# Nanobody changes against an iron-sulfur cluster assembly accessory protein

A histidine on a helix marks this site, alongside strands and loops rich in leucine and phenylalanine. The target is an iron-sulfur cluster assembly accessory protein from Actinomycetes, possibly just one domain, and the binder is a 124-residue nanobody. Every structure and binding effect here is computed rather than measured.

Target sequence: MTDTLTHGLEITEAAKAELRRHIESADLSDLAEGEKLRLRVEVKVGGCAGFQYLPFVLTPELREDDLVKDFDGVEVVVDGMSAPFINGATFDFVDTFQKRSFEIDNPNSQGTCACGSSFN

Starting nanobody: QVQLVESGGGLVQAGGSLKVSCAASGRSARSKAMAWFRQAPGKEREFVSGISHLGIDEYADSVKGRFTISRDNTKNTVSLQMDSLKPEDTAVYYCAARKKEYLNFGPEEYYHYWGQGTQVTVSS

Structure prediction before any mutation:
């Protein structure tokens, strides 16, 4: 039996619930049979801290080096290059009277810029 | 694709109020997250407020508490009620819509459909 490789990004119950709402309400008319929307989390070199998250997106796209983890039907995909940078990070949804946003808490970060989207 | 038409701009005194509206039409218009951006003379276009088709909204810090975004999915219309206007709010206001299912409202690069803009001028 072959183990499936996966990534070390976790999601909170709040993020899972909100992602499910987004997936279920999304326009699925352009999806081919068998395709499904997955959360993609990706980093690139850049920004004031040296690395930054690309925009979080629900996409059916899969790449050859992608790692996929399933959270009760909510799938999260991370490409092979990004996986080491987000291992142990947690994807969350913050819903307070001050803000409603998806956020990522990354223990691999040594600091962030004032923009909040870059890390090292 | 998606067509966006803004309306409701104009001249108002500081402390006044104004409402701008954006009518969206075209394929899948009602399923897209929409946002308002603005561009003052000599400055970059900046995010003002956004709203998803689920009613999740976000505001730039500079307008929180003064501006209210709303959406009527029956008419595919997004409106921005602007209260307590300041001269610094003077700009061309643009309606924009995303093509991909991004989770955050984010910078203008997320937006593929744009209206022509409507001028808002706040005099002192």
């Amino acid at each position: 039996m072959t183990d499936t490789l996966t990534h070390g990004l976790e999601i909170t119950e709040a993020a899972k619930a909100e992602l499910r709402r987004h997936i279920e309400s999304a326009d699925l008319s352009d999806l081919a049979e068998g395709e499904k929307l997955r959360l993609r989390v990706e980093v690139k070199v850049g920004g004031c801290a040296g690395f930054q998250y690309l925009p979080f997106v629900l996409t059916p796209e899969l790449r050859e080096d992608d790692l996929v983890k399933d959270f009760d039907g909510v799938e999260v995909v991370v490409d092979g290059m990004s996986a080491p940078f987000i291992n142990g990070a947690t994807f969350d949804f913050v819903d307070t009277f001050q803000k409603r946003s998806f956020e990522i808490d990354n223990p691999n970060s040594q600091g962030t810029c004032a923009c909040g989207s870059s890390f090292n | 694709q998606v067509q966006l038409v803004e309306s409701g701009g104009g001249l108002v005194q500081a402390g006044g109020s104004l409402k701008v509206s954006c009518a969206a039409s075209g394929r899948s218009a009602r399923s897209k997250a929409m946002a308002w951006f603005r561009q003052a003379p000599g400055k970059e276009r900046e995010f003002v407020s956004g709203i998803s088709h689920l009613g999740i909204d976000e505001y730039a810090d500079s307008v929180k508490g003064r501006f209210t975004i709303s959406r009527d999915n029956t008419k595919n219309t997004v409106s921005l009620q602007m209260d307590s206007l300041k001269p610094e709010d003077t700009a061309v206001y643009y309606c924009a819509a995303r093509k991909k299912e991004y989770l955050n409202f984010g910078p203008e690069e997320y937006y593929h459909y744009w209206g022509q803009g409507t001028q808002v001028t706040v005099s002192s």

Numbering is sequential along each chain, with no antibody scheme. Target residues are labelled as such, and all others belong to the nanobody.

At the start, CDR1 meets target D27 and D30, while CDR2 lies against target H22, S25 and R100. CDR3 runs along target P55 to L58, pairing backbone with backbone. Each variant is built on the best design so far, the incumbent, and compared with it.

## I56L

What happens when this CDR2 isoleucine becomes leucine?

Prediction: The change is predicted to be helpful and is kept. I56 rests against target R100, whereas L56 reaches target H22, F93 and F102. Leucine branches farther from the backbone, which may suit this aromatic pocket. L54 and N104 also gain hydrogen bonds, to target R100 and F56 respectively.

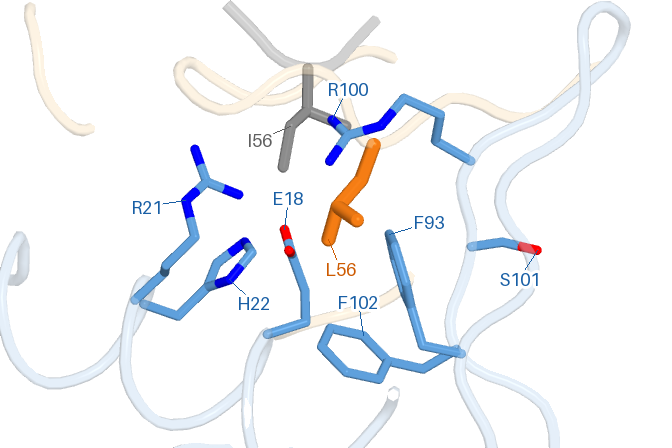
I56L near target H22, F93, R100 and F102, with the old side chain gray, the new one orange and target residues blue. The close-ups each come from a single predicted structure, whose polar contacts are dashed; the text follows the consensus of the predictions, so the two can differ.

## G55Y

How does tyrosine compare with the neighboring glycine?

Prediction: This variant is expected to be a stronger binder and becomes the incumbent. Both residues hydrogen-bond to target R100 through their backbone, so the contacts do not explain the gain. Replacing flexible glycine may steady CDR2.

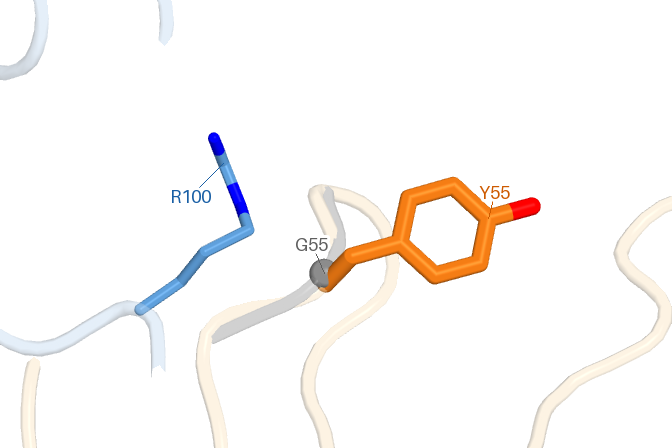
G55Y beside target R100.

## E58Y

What does tyrosine do in place of this CDR2 glutamate?

Prediction: It brings a predicted loss. E58 hydrogen-bonds to target S118, while Y58 finds no lasting partner. L54 and D57 also lose their hydrogen bonds to target R100, suggesting that the effect spreads along the loop.

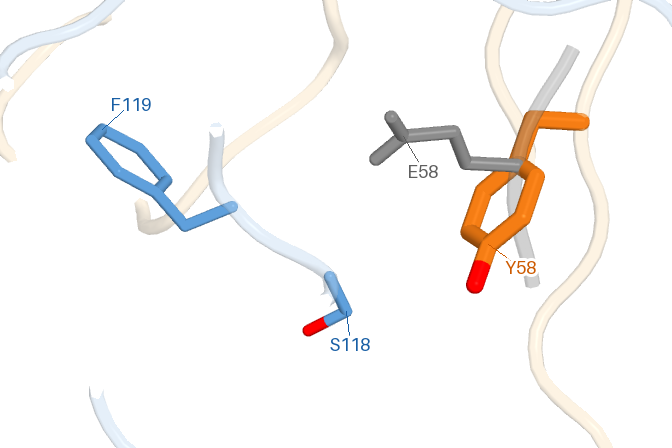
E58Y near target S118 and F119.

## R27S + E101M

How does serine in CDR1 fare together with methionine in CDR3?

Prediction: The pair is predicted to be harmful. Serine gives up arginine's salt bridge to target D30 and hydrogen bond to target S29. M101 keeps the contact with target A26 and the backbone bond to target L58, and also leans on that leucine. The missing charge pair is a plausible cause, but neither change is tested alone.

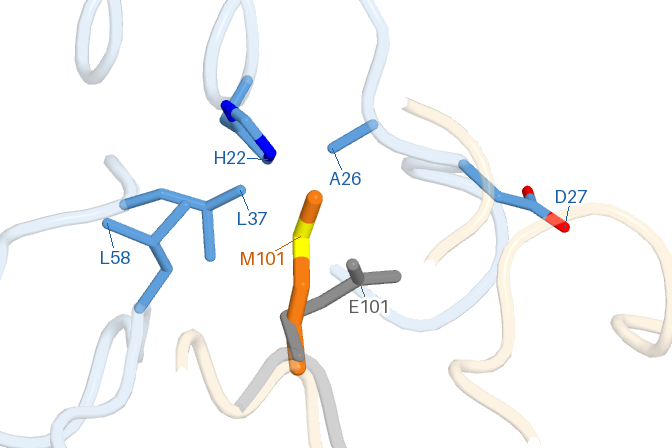
E101M near target A26, D27 and L58.

## F105L

What follows from trading this CDR3 phenylalanine for leucine?

Prediction: A much weaker binder is expected. F105 only grazes target F119, and leucine holds no persistent contact, which hardly explains so large an effect. L54 and D57 lose their hydrogen bonds to target R100, so the ring may support the shape of the binding loops.

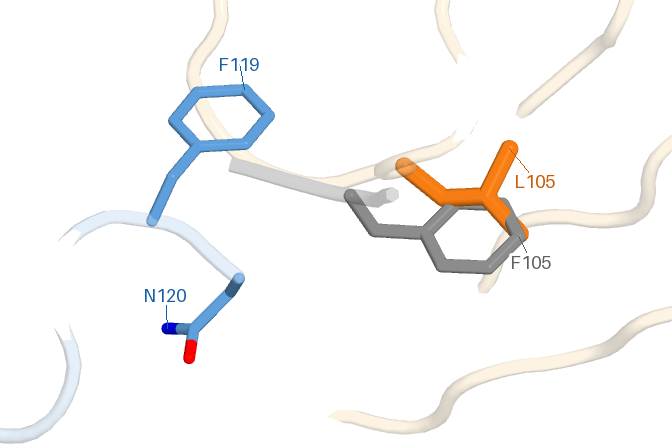
F105L near target F119 and N120.

## H53T + E58Q

What if CDR2 takes both a threonine and a glutamine?

Prediction: The result is a large predicted loss. The hydrogen bonds from H53 to target S25 and from E58 to target S118 disappear, and E101 leaves target A26. Threonine may be too short, and glutamine lacks glutamate's charge, but their effects cannot be separated.

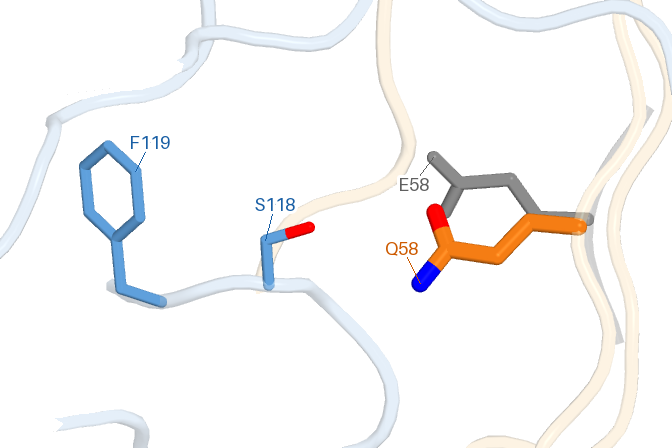
E58Q near target S118 and F119.

## L103N

How does asparagine compare with this CDR3 leucine?

Prediction: It is predicted to be very harmful. L103 nestles among target H22, F56, L58 and F102, with a backbone bond to target F56. With asparagine, the nanobody cannot be placed reliably. A polar amide probably suits this largely hydrophobic pocket poorly.

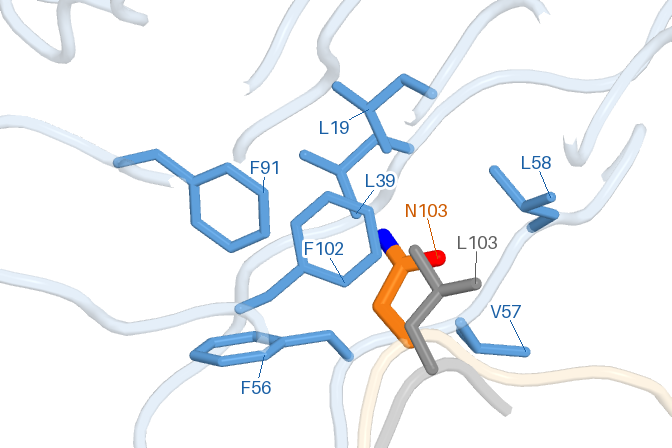
L103N laid onto the earlier design's pose, near target L19, F56, L58 and F102.

## L54A + Y102N

What comes of smaller side chains in both CDR2 and CDR3?

Prediction: This variant is expected to be a weaker binder. L54 lies against target R21 and H22; alanine still touches the histidine but meets the arginine through a backbone hydrogen bond. N102 only brushes target P55 and V57, where tyrosine sits snugly. New hydrogen bonds form elsewhere, but positions 54, 55 and 57 lose theirs to target R100. Either change could be responsible.

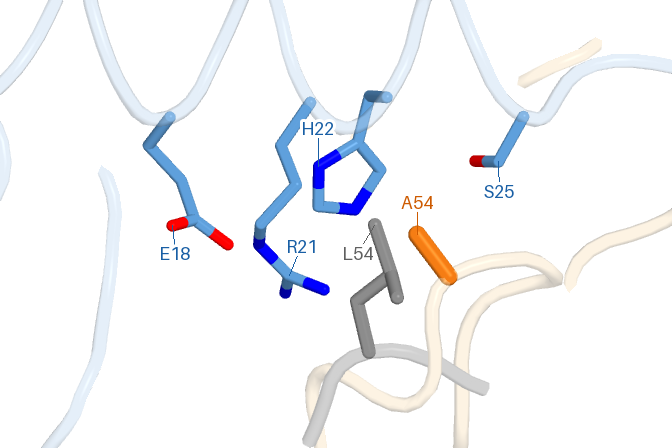
L54A near target R21, H22 and S25.

## N104D + P107G

How do aspartate and glycine fare together in CDR3?

Prediction: They give a predicted gain, and both pass into the incumbent. Like asparagine, D104 touches target P55 and hydrogen-bonds to the backbone of target F56, though it no longer rests against that residue. Glycine drops proline's faint contact with target F119, while L56 adds contact with target R100. Altered charge or loop flexibility may help, but neither change can be credited alone.

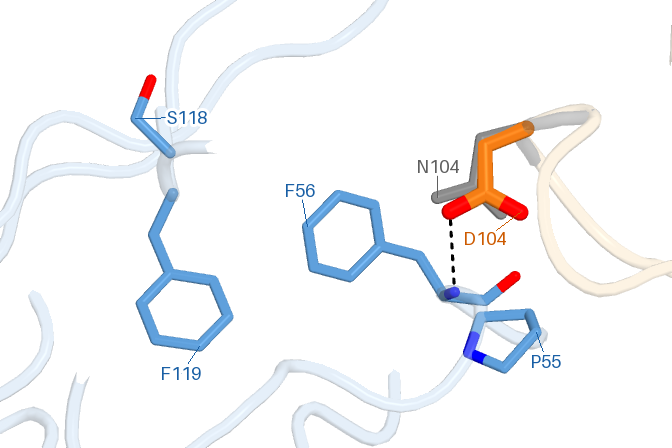
N104D near target P55, F56, S118 and F119.

## E101N

What does asparagine do in place of this CDR3 glutamate?

Prediction: A large loss is predicted. N101 keeps the backbone bond and contact with target L58 but no longer reaches target A26. D57 and D104 also lose hydrogen bonds, to target R100 and F56 respectively. Length may matter, since glutamate and methionine both reach the alanine.

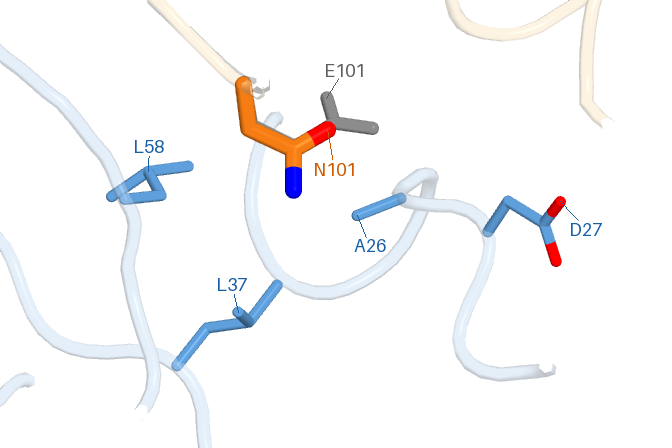
E101N near target A26, D27 and L58.

## L54T

What happens when this CDR2 leucine becomes threonine?

Prediction: The change is predicted to be strongly harmful. Threonine still touches target R21 and H22 and even hydrogen-bonds to the histidine. However, positions 54 and 55 lose their backbone bonds to target R100, and CDR1 loses its polar links to target D27 and D30. The R100 bonds also vanish in the alanine variant, so leucine's bulk may position the loop.

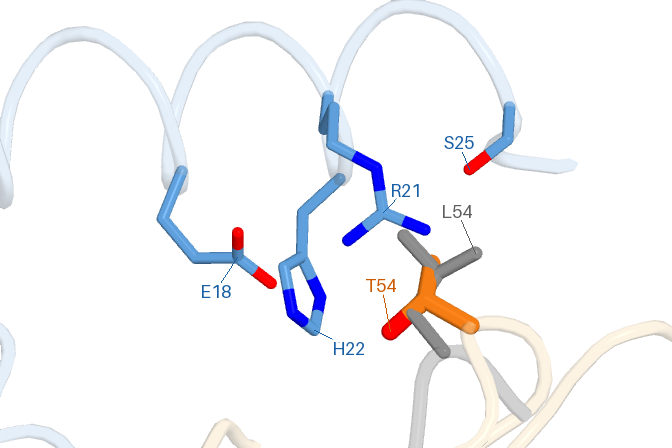
L54T near target R21, H22 and S25.

## Y110W

How does tryptophan compare with this CDR3 tyrosine?

Prediction: The variant is expected to bind far more weakly. Tryptophan keeps tyrosine's contact with target P55 and adds target L54, so the contacts do not account for the result. The larger ring may crowd its own loop.

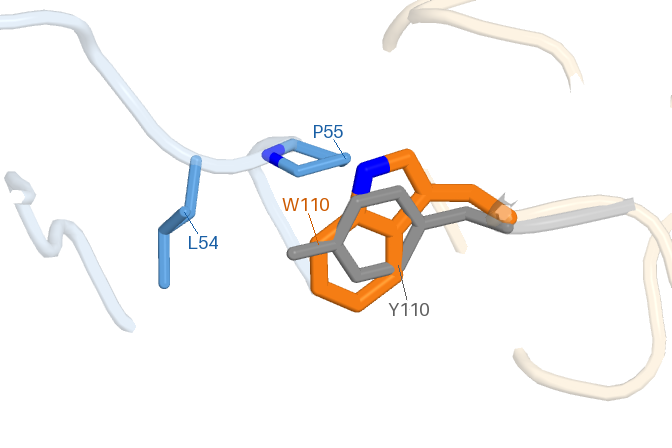
Y110W beside target L54 and P55.

## S31Y + R98F

What follows from aromatic rings in both CDR1 and CDR3?

Prediction: Together they bring a large predicted loss. Y31 presses against target D27, which serine only skims, and F98 loses arginine's slight contact with target P55. The nanobody shifts, breaking the hydrogen bonds from H53 to target S25 and from L54 and Y55 to target R100. Either ring could drive the movement.

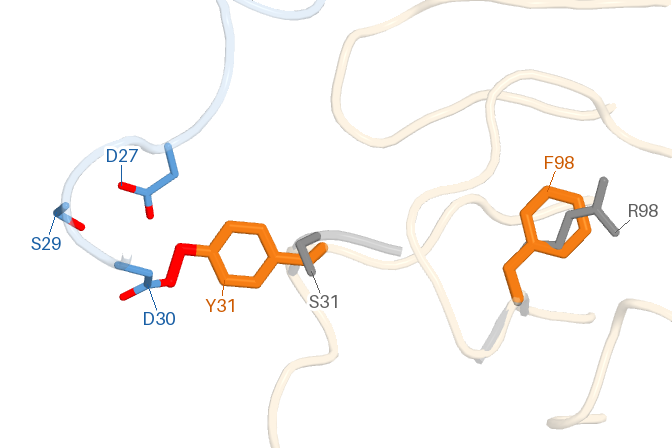
S31Y + R98F near target D27, S29 and D30, with the old binder laid onto the new pose.

## D57Q

What if this CDR2 aspartate becomes glutamine?

Prediction: A weaker binder is expected. Glutamine keeps the backbone pairing with target R100 but loses aspartate's side-chain hydrogen bond to that backbone. The salt bridge from R27 to target D30 also goes. The shorter carboxylate probably fits this spot better.

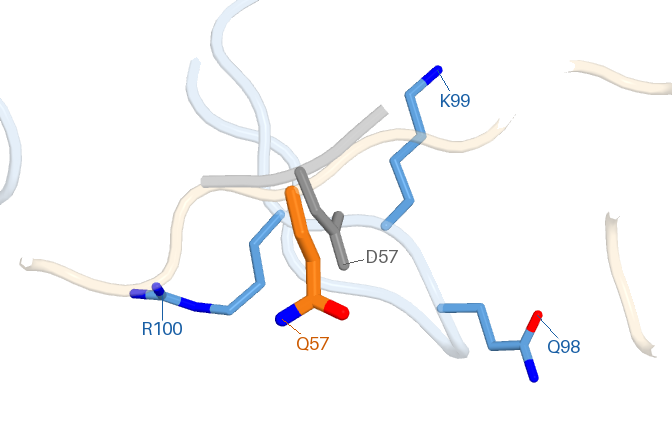
D57Q near target Q98, K99 and R100.

## Y102F

What does removing this CDR3 tyrosine's hydroxyl do?

Prediction: It is predicted to be very harmful. Y102 lies against target P55 and V57, but phenylalanine yields no dependable binding arrangement. The hydroxyl has no identified target partner, and the earlier variant containing N102 still docks, so the contacts leave this unexplained.

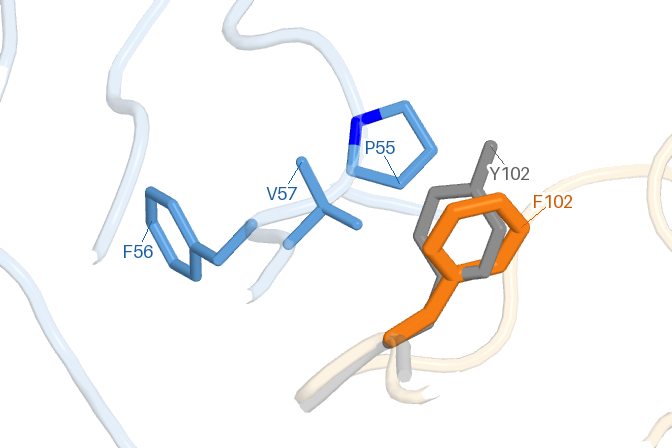
Y102F near target P55, F56 and V57.

## D104E

How does glutamate compare with this CDR3 aspartate?

Prediction: The outcome is a large predicted loss. Glutamate touches target F56 and F119 and hydrogen-bonds to target S118, but gives up target P55 and the bond to the backbone of target F56. L56 also leaves target H22, and D57 lets go of target R100. Aspartate and asparagine both make the bond to target F56, suggesting that glutamate is too long.

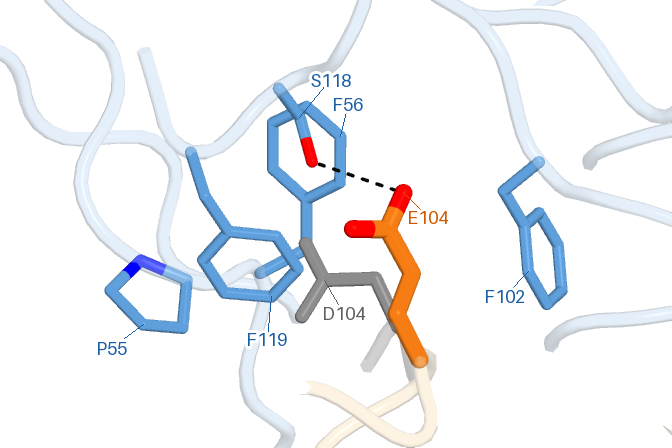
D104E near target P55, F56, S118 and F119.

## The resulting design

The best design carries G55Y + I56L + N104D + P107G. It is expected to be a much stronger binder than the start, and its interface is modelled with confidence.

Final nanobody: QVQLVESGGGLVQAGGSLKVSCAASGRSARSKAMAWFRQAPGKEREFVSGISHLYLDEYADSVKGRFTISRDNTKNTVSLQMDSLKPEDTAVYYCAARKKEYLDFGGEEYYHYWGQGTQVTVSS

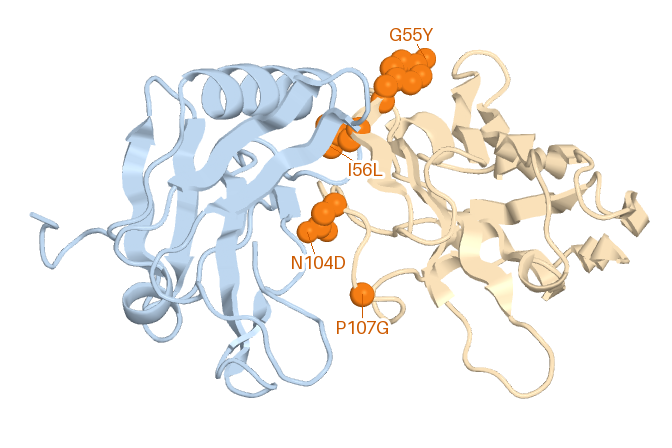
The whole final complex, with the target pale blue, the binder pale orange and side chains that differ from the start as orange spheres.

## What this target wants

The predictions favor leucines around target H22: L54 against the helix, L56 reaching target F93 and F102, and L103 beside target L58 and F102. They also favor two sets of backbone hydrogen bonds, from L54, Y55 and D57 to target R100, and from E101 and L103 to target L58 and F56.

Short side chains that can bond to the target's backbone are preferred at 57 and 104, where the best design has aspartates. Position 101 appears to need glutamate's reach, and tyrosine is favored at 55, 102 and 110. F105 and E58 are worth keeping despite their minor roles in the final interface. So are R27, paired with target D30, and H53, bonded to target S25, though the evidence for these comes from double changes.

The predictions argue against small polar replacements for L54 or L103, longer side chains at 57 or 104, and even modest ring swaps at 102 or 110. An added contact is a poor guide by itself, since several variants gain one while losing backbone bonds and are predicted to bind more weakly.